User: A loop arginine on Glr2124, a Gloeobacter protein, lies among side chains from both halves of my antibody Fv. How do mutations around this site change binding?

The target, possibly a single domain, is: MGKHADGGAMSELREQLQQMVDEAQWPDLTIHALNGRVIMVSRALKLVEVGEALVGDDTARFTVWLERGMLYKPTEAEIHERNRTAHRYEALIVRPFVLVHDHGLESAVL

The starting Fv is: VH: EVQLVESGGGLVQPGGSLRLSCAASGFTSSRSYMHWVRQAPGKGLEWVAYISMGTGSTSYADSVKGRFTISADTSKNTAYLQMNSLRAEDTAVYYCAREVGSISQLGAFNYWGQGTLVTVSS VL: DIQMTQSPSSLSASVGDRVTITCRASQSIYNDLAWYQQKPGKAPKLLIYSASNLQSGVPSRFSGSRSGTDFTLTISSLQPEDFATYYCQQDSLDTFTFGQGTKVEIK

Computed backbone of the complex, before any changes:
């Protein structure tokens, strides 16, 4: 049984989730994406906001984000394409998912 | 150096309860998961449960769901396994194992304790 | 749940032999598989993660590979300290399943 947060605990949970956000490289994400664990998150959302909804089992909010196209799972073709470009990523692990922000091309790729 | 030390094992009758502890030292990452894995005498490894040290989220194997509860005290870097309604088939060495939570090693248990024996026998 | 079928259950080999242990997943898990070594009376030790990546401090005679749903652990030249039981383990979609184990005995 999962834990439920109230107002004070939600502030603590969001802070903990923020500390869990880390840089990621796409080659390390590939296996998790192929296994259906990766959720690409729109830059209009914070990773910790989506993570908070997952921890709290907030299916209503998650459904709204999916319907708006703000969350999606990459296709196999997209997964392979992303290995060809050196984008900067941030990731937040909220098992069983890995939430990913794509921050665009790294200027040092060349 | 990361060390994991289990305690709380012993002899208990069927239907009884035990609480196991797993104290971690030398490592305090909020991105890690603490797992319990058990091994019955002469048998293979069986995953039991995990807890996220960062969020407190938990998951259980079907064989223990409803009977076992995993919890953590993150200030002490310690996980607990409360085992209720124990059965003979719960007899095993119980290991705690730590997953560091890195993307590259997600799902692999790179730190293990030495185990604590639980014997459920009348 | 994903089942991991490990074979053989045991084998005997001489020092210097090439040893191969297999693990088959009941469905695709891509490379989401780890290998562990366990010596009698000791906790398991991680050898390989993500099917083929060698854990730090593990001798290079150990290697892992995948072909579809079949996974292989290879010891290229068996040493006396490699007497142990070997387990595969998967973590796909929040499930954790171990193979039944393969006991390697040195002749």
């Amino acid at each position: 049984m999962g834990k439920h947060a109230d107002g004070g605990a939600m502030s603590e949970l969001r802070e903990q989730l923020q500390q869990m956000v880390d840089e990621a490289q796409w080659p390390d994400l590939t296996i998790h994406a192929l296994n259906g664990r990766v959720i690409m998150v729109s830059r209009a959302l914070k990773l910790v906001e989506v993570g908070e909804a997952l921890v709290g089992d907030d299916t209503a909010r998650f459904t709204v984000w999916l319907e708006r196209g703000m969350l999606y799972k990459p296709t196999e073709a997209e997964i392979h394409e992303r290995n060809r470009t050196a984008h900067r990523y941030e990731a937040l692990i909220v098992r069983p998912f890995v939430l990913v922000h794509d921050h665009g091309l790294e200027s040092a790729v060349l | 150096e990361v060390q994991l030390v289990e305690s709380g094992g012993g002899l208990v009758q069927p239907g009884g309860s035990l609480r196991l502890s797993c104290a971690a030292s030398g490592f305090t990452s909020s991105r890690s998961y603490m797992h319990w894995v058990r091994q019955a005498p002469g048998k293979g490894l069986e995953w039991v449960a995990y807890i996220s040290m960062g969020t407190g989220s938990t998951s259980y194997a079907d064989s223990v769901k409803g009977r076992f509860t995993i919890s953590a005290d993150t200030s002490k870097n310690t996980a607990y396994l409360q085992m209720n309604s124990l059965r003979a088939e719960d007899t095993a060495v119980y290991y705690c194992a730590r997953e560091v939570g890195s993307i590259s090693q997600l799902g692999a248990f790179n730190y293990w304790g030495q185990g604590t024996l639980v014997t459920v026998s009348s | 749940d994903i089942q991991m079928t490990q074979s053989p259950s045991s084998l005997s080999a001489s020092v210097g032999d090439r040893v191969t242990i297999t693990c088959r997943a009941s469905q695709s898990i891509y490379n989401d598989l780890a290998w562990y070594q366990q010596k009698p009376g000791k906790a398991p030790k991680l050898l390989i993660y993500s099917a083929s990546n060698l854990q730090s401090g593990v001798p290079s005679r150990f290697s892992g590979s995948r072909s579809g749903t079949d996974f292989t652990l290879t010891i290229s030249s068996l040493q006396p300290e490699d007497f142990a039981t070997y387990y595969c383990q998967q973590d796909s979609l929040d499930t954790f399943t171990f193979g039944q184990g393969t006991k390697v005995e040195i002749k």

Expert: That residue is Arg95. Another loop arginine, Arg37, faces the light chain, and helices and strands add hydrophobic surface. H: and L: mark the antibody's heavy and light chains, each numbered sequentially, while target residues have no prefix. All structures and binding effects here are computed predictions, not measurements. Each step is compared with the template, the best design so far.

User: What does H:Glu99Gln do in CDR-H3?

Expert: Predicted binding is much weaker. Glutamate forms a salt bridge with Arg95, which neutral glutamine only grazes, and the hydrogen bond from H:Tyr33 to the Arg95 backbone also goes. The side chains are similar in size, so charge probably matters here.

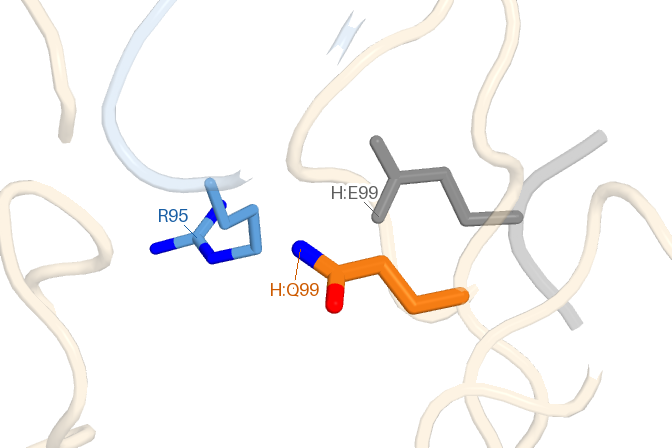
H:Glu99Gln beside Arg95, with the old side chain gray, the new one orange and target residues blue. Each close-up shows one of several predicted models, with close polar atoms joined by dashes; a bond that most other predictions lack is treated as absent in the text.

User: And H:Gly107Trp, in the same loop?

Expert: It is predicted to bind worse. Glycine hardly reaches Arg95, whereas tryptophan lies against His32, Arg37, Ile93, Arg95 and Pro96. However, L:Asp91 loses its salt bridge to Arg95, so the large ring may crowd the polar center.

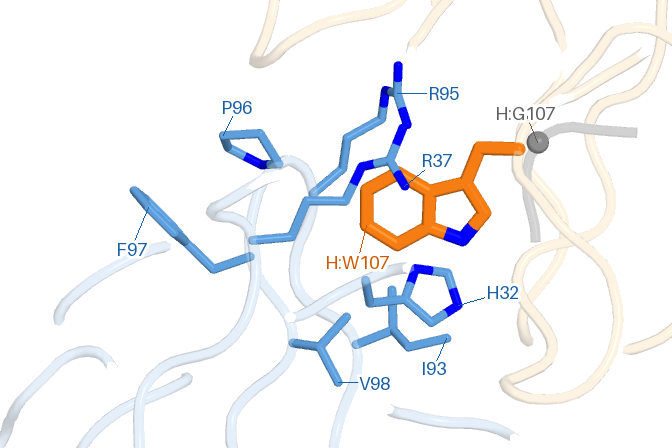
H:Gly107Trp with nearby His32, Arg37, Ile93, Arg95 and Pro96.

User: How about H:Tyr50Asp in CDR-H2?

Expert: The predicted effect is negative. A ring resting on Arg95 gives way to a salt bridge with it, while L:Asp91 loses its own bridge to that arginine. The new acid may simply compete for the same charge, at the cost of aromatic packing.

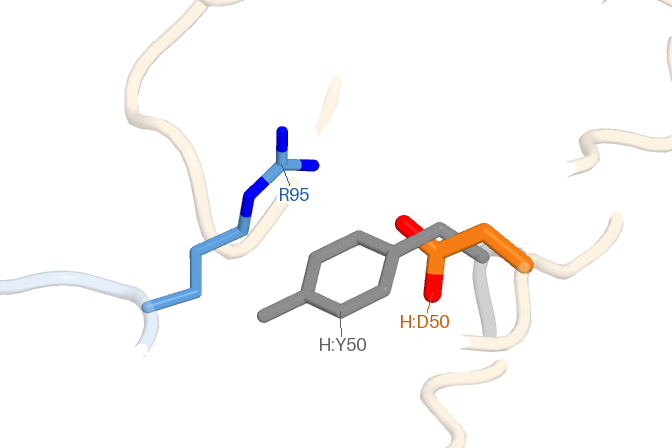
H:Tyr50Asp next to Arg95.

User: What happens with L:Asp91Arg in CDR-L3?

Expert: It is predicted to be tolerated, with little change, so the template stays. Aspartate has salt bridges to Arg37 and Arg95 and a backbone hydrogen bond to Arg37. Arginine merely brushes Ile31, His32 and Arg37. The contacts do not explain why reversing the charge costs so little.

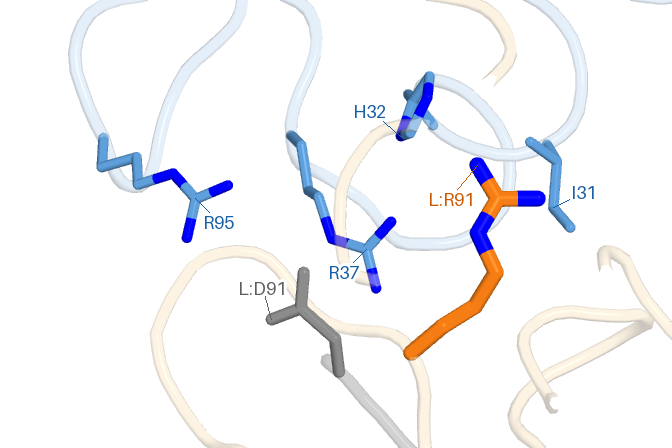
L:Asp91Arg with Ile31, His32, Arg37 and Arg95.

User: And L:Tyr30Ile in CDR-L1?

Expert: The modelled interface deteriorates. Isoleucine keeps tyrosine's contacts with Leu34 and Asn35 and adds Ile31, but H:Tyr33 loses its hydrogen bond to Arg95. A flat ring may suit this helix surface better than a branched side chain.

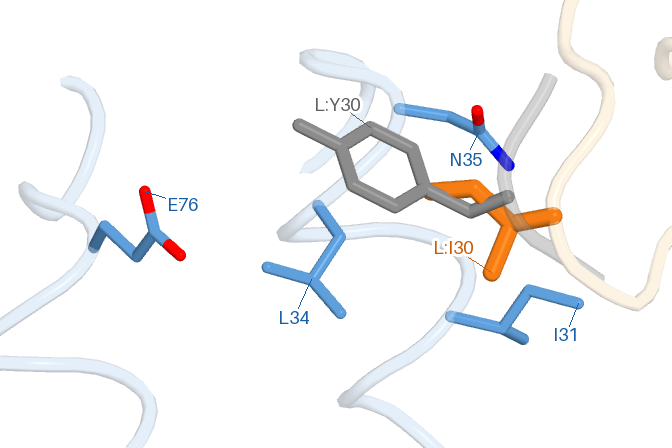
L:Tyr30Ile with Ile31, Leu34, Asn35 and Glu76.

User: What about H:Tyr33Lys in CDR-H1?

Expert: It is predicted to be very damaging. Tyrosine sits against Ile93 and Arg95 and hydrogen-bonds to the Arg95 backbone. With lysine, no reliable binding arrangement emerges. Removing the ring and placing a positive charge beside arginine could both contribute.

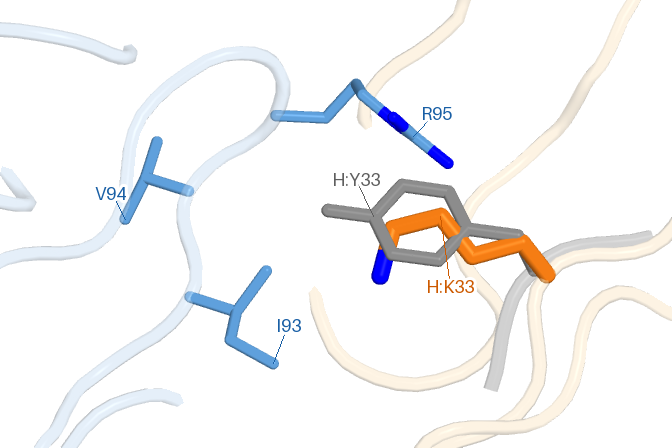
H:Tyr33Lys with Ile93, Val94 and Arg95.

User: How does H:Glu99Tyr fare?

Expert: Predicted binding is far weaker. Tyrosine cannot reproduce the salt bridge to Arg95, and the complex cannot be placed with confidence. As with glutamine, the missing negative charge is a likely cause.

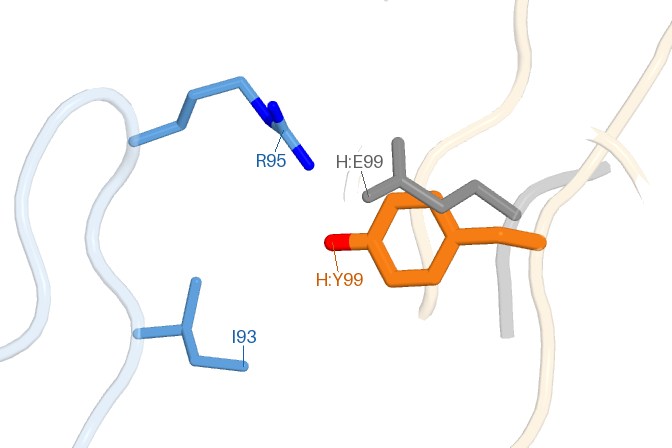
H:Glu99Tyr laid onto the earlier design's pose, with Ile93 and Arg95.

User: And L:Asp91Glu?

Expert: The modelled interface improves, and this becomes the template. Glutamate keeps the charge and reaches farther, yet here it holds no consistent target contact in place of aspartate's links to Arg37 and Arg95. H:Tyr33 also loses its hydrogen bond, so the contacts leave the gain unexplained.

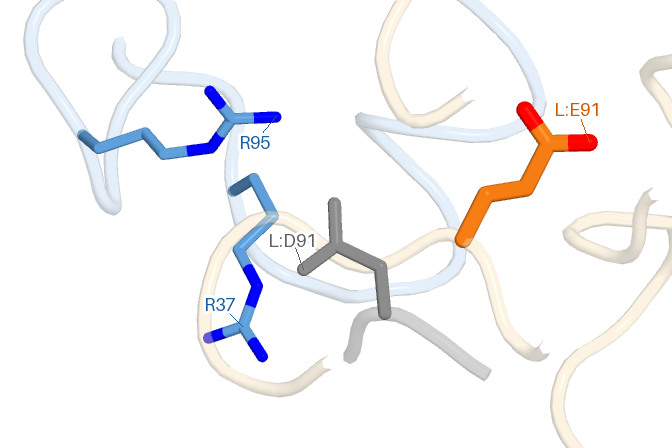
L:Asp91Glu with Arg37 and Arg95.

User: What does H:Tyr33Leu do?

Expert: This variant is predicted to bind worse. Leucine rests on Arg95 as tyrosine does, and L:Phe96 gains contact there, but H:Thr55 loses touch with Leu13. Together with the lysine result, this suggests a preference for an aromatic ring beside the arginine.

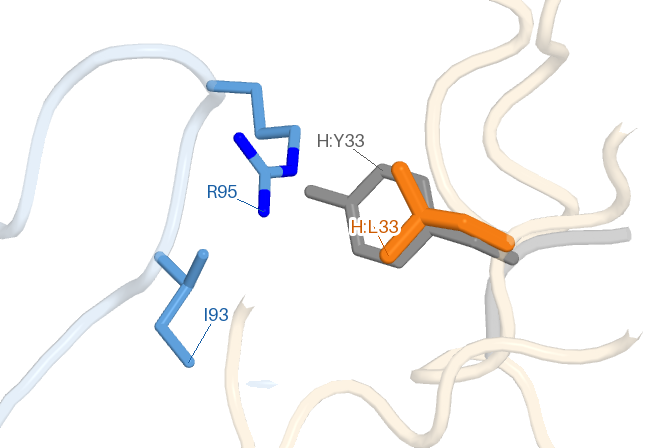
H:Tyr33Leu with Ile93 and Arg95.

User: What about L:Leu93Gly in CDR-L3?

Expert: It is predicted to be advantageous, and it joins L:Glu91 in the template. Leucine presses against Arg37, Arg95 and Pro96, with a backbone hydrogen bond to Arg95. Glycine only skims Arg37 and Pro96. Less bulk or a more flexible backbone may help the loop settle.

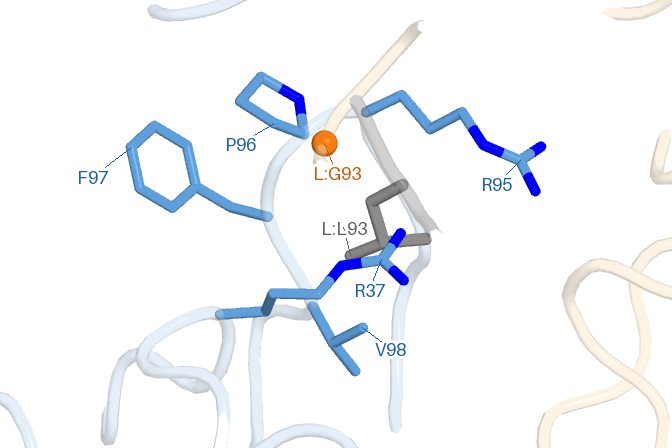
L:Leu93Gly with Arg37, Arg95, Pro96, Phe97 and Val98.

User: And H:Ser57Pro in CDR-H2?

Expert: The predicted effect is strongly negative. Proline makes fuller contact with Val55 than serine does, but H:Arg31 trades hydrogen bonds to the Met20 and Val21 backbones for bonding to Gln19. Proline's rigid backbone may distort the loop.

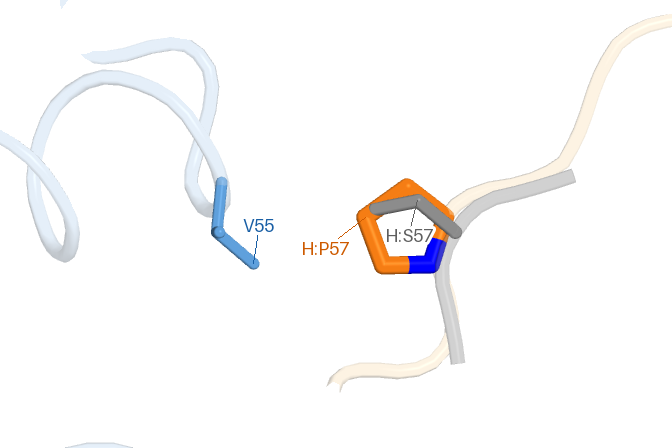
H:Ser57Pro next to Val55.

User: How about L:Phe96Ile in CDR-L3?

Expert: It is predicted to bind much worse. Either side chain touches Arg95 only lightly, but with isoleucine H:Leu106 comes away from Arg95 and H:Arg31 loses its hydrogen bonds to Met20 and Val21. The ring may support the surrounding loops where the two chains meet.

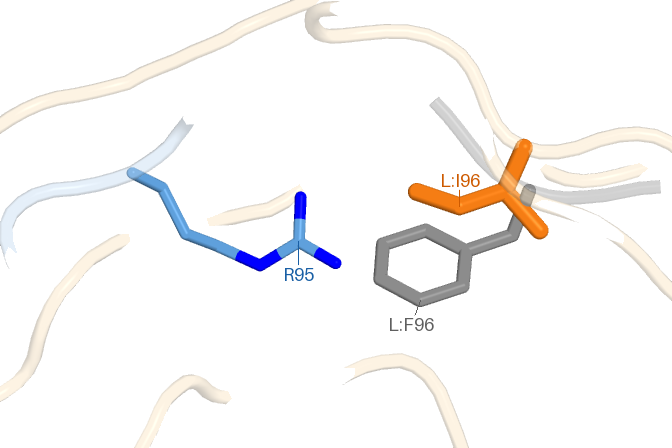
L:Phe96Ile beside Arg95.

User: What does L:Ser92Asp do in that loop?

Expert: Predicted binding is stronger, so the template takes this mutation too. Serine has no lasting target contact, and aspartate just reaches Arg37. H:Tyr33 and L:Gly93 gain hydrogen bonds with the Arg95 backbone, although H:Ile103 loses its bond to His32 and H:Arg31 shifts from Met20 and Val21 to Gln19. Extra negative charge near the arginines may help.

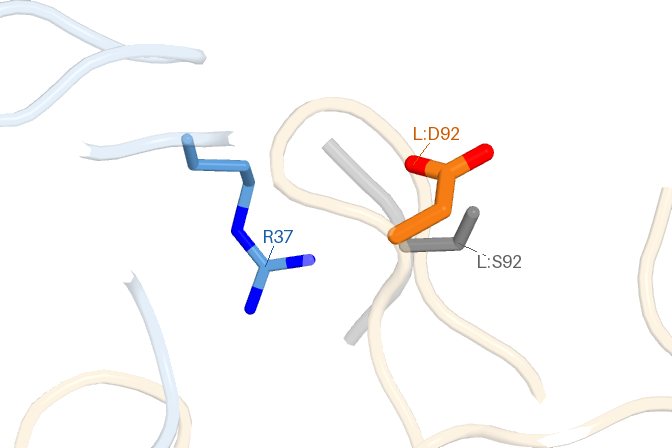
L:Ser92Asp next to Arg37.

User: And L:Gly93Thr?

Expert: The modelled interface deteriorates sharply. Threonine keeps the backbone hydrogen bond to Arg95, contacts Arg37 and Arg95, and bonds to the Pro96 backbone. Meanwhile, H:Tyr33 loses its hydrogen bond and H:Leu106 its packing at Arg95. As with leucine, a side chain here seems to cost more than its contacts return.

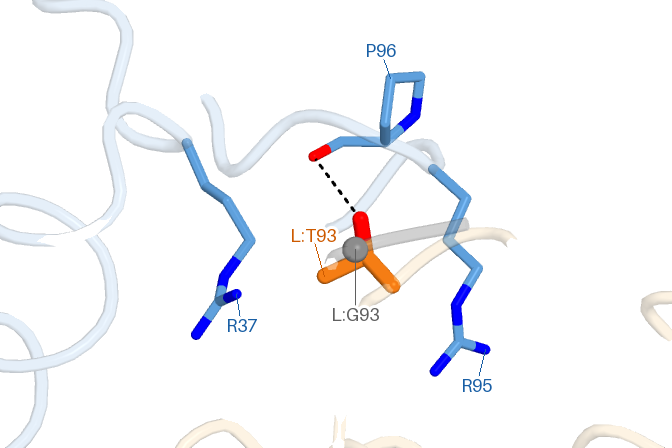
L:Gly93Thr with Arg37, Arg95 and Pro96.

User: What about L:Glu91Phe?

Expert: The predicted effect is negative. In the current template, glutamate does form salt bridges with Arg37 and Arg95, while phenylalanine only lies against them. H:Tyr33 again loses its hydrogen bond. Since arginine is tolerated here in the starting design, the ring's stiff, nonpolar bulk may matter as well as the lost charge.

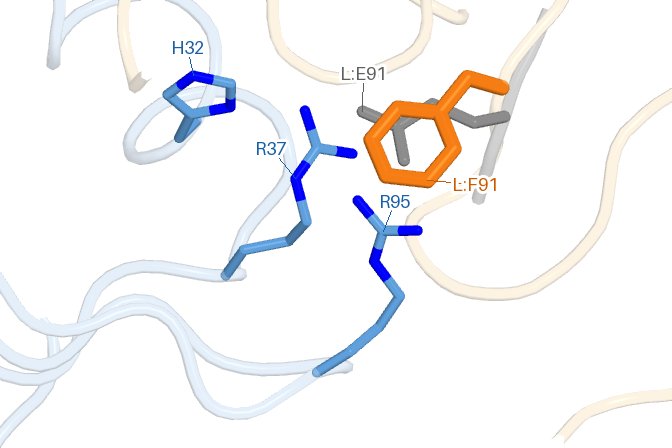
L:Glu91Phe with His32, Arg37 and Arg95.

User: Which design is best overall?

Expert: The one carrying L:Asp91Glu+L:Ser92Asp+L:Leu93Gly, all in CDR-L3. It is predicted to bind far better than the starting Fv, with a confidently modelled interface.

Its sequence is: VH: EVQLVESGGGLVQPGGSLRLSCAASGFTSSRSYMHWVRQAPGKGLEWVAYISMGTGSTSYADSVKGRFTISADTSKNTAYLQMNSLRAEDTAVYYCAREVGSISQLGAFNYWGQGTLVTVSS VL: DIQMTQSPSSLSASVGDRVTITCRASQSIYNDLAWYQQKPGKAPKLLIYSASNLQSGVPSRFSGSRSGTDFTLTISSLQPEDFATYYCQQEDGDTFTFGQGTKVEIK

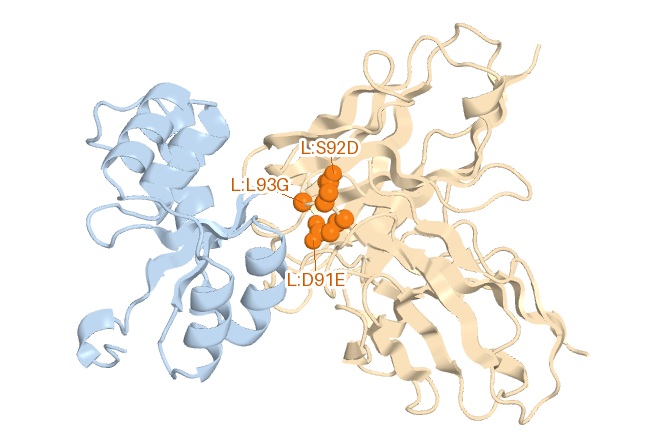
The final complex, with the target pale blue, the binder pale orange and side chains that differ from the start as orange spheres.

User: So what does this target want from a binder?

Expert: The predictions favor surrounding Arg95 with an acid at H:99 and aromatic rings at H:33, H:50 and L:96. Near Arg37, they favor glutamate at L:91, aspartate at L:92 and glycine at L:93. Tyrosine is preferred to isoleucine at L:30, against Leu34.

Other contacts persist but are untested by mutation. H:Arg31 pairs with Asp22, and L:Asp32 with Arg37. H:Thr55 covers Leu13, Leu17, Met20 and Val55, while H:Ile103 and H:Leu106 lie against His32 and Ile93.

The predictions argue against neutralizing H:99, replacing those rings, adding bulk at H:107 or L:93, and placing phenylalanine at L:91 or proline at H:57. New contacts alone are a poor guide, especially when they disturb the arrangement around Arg95.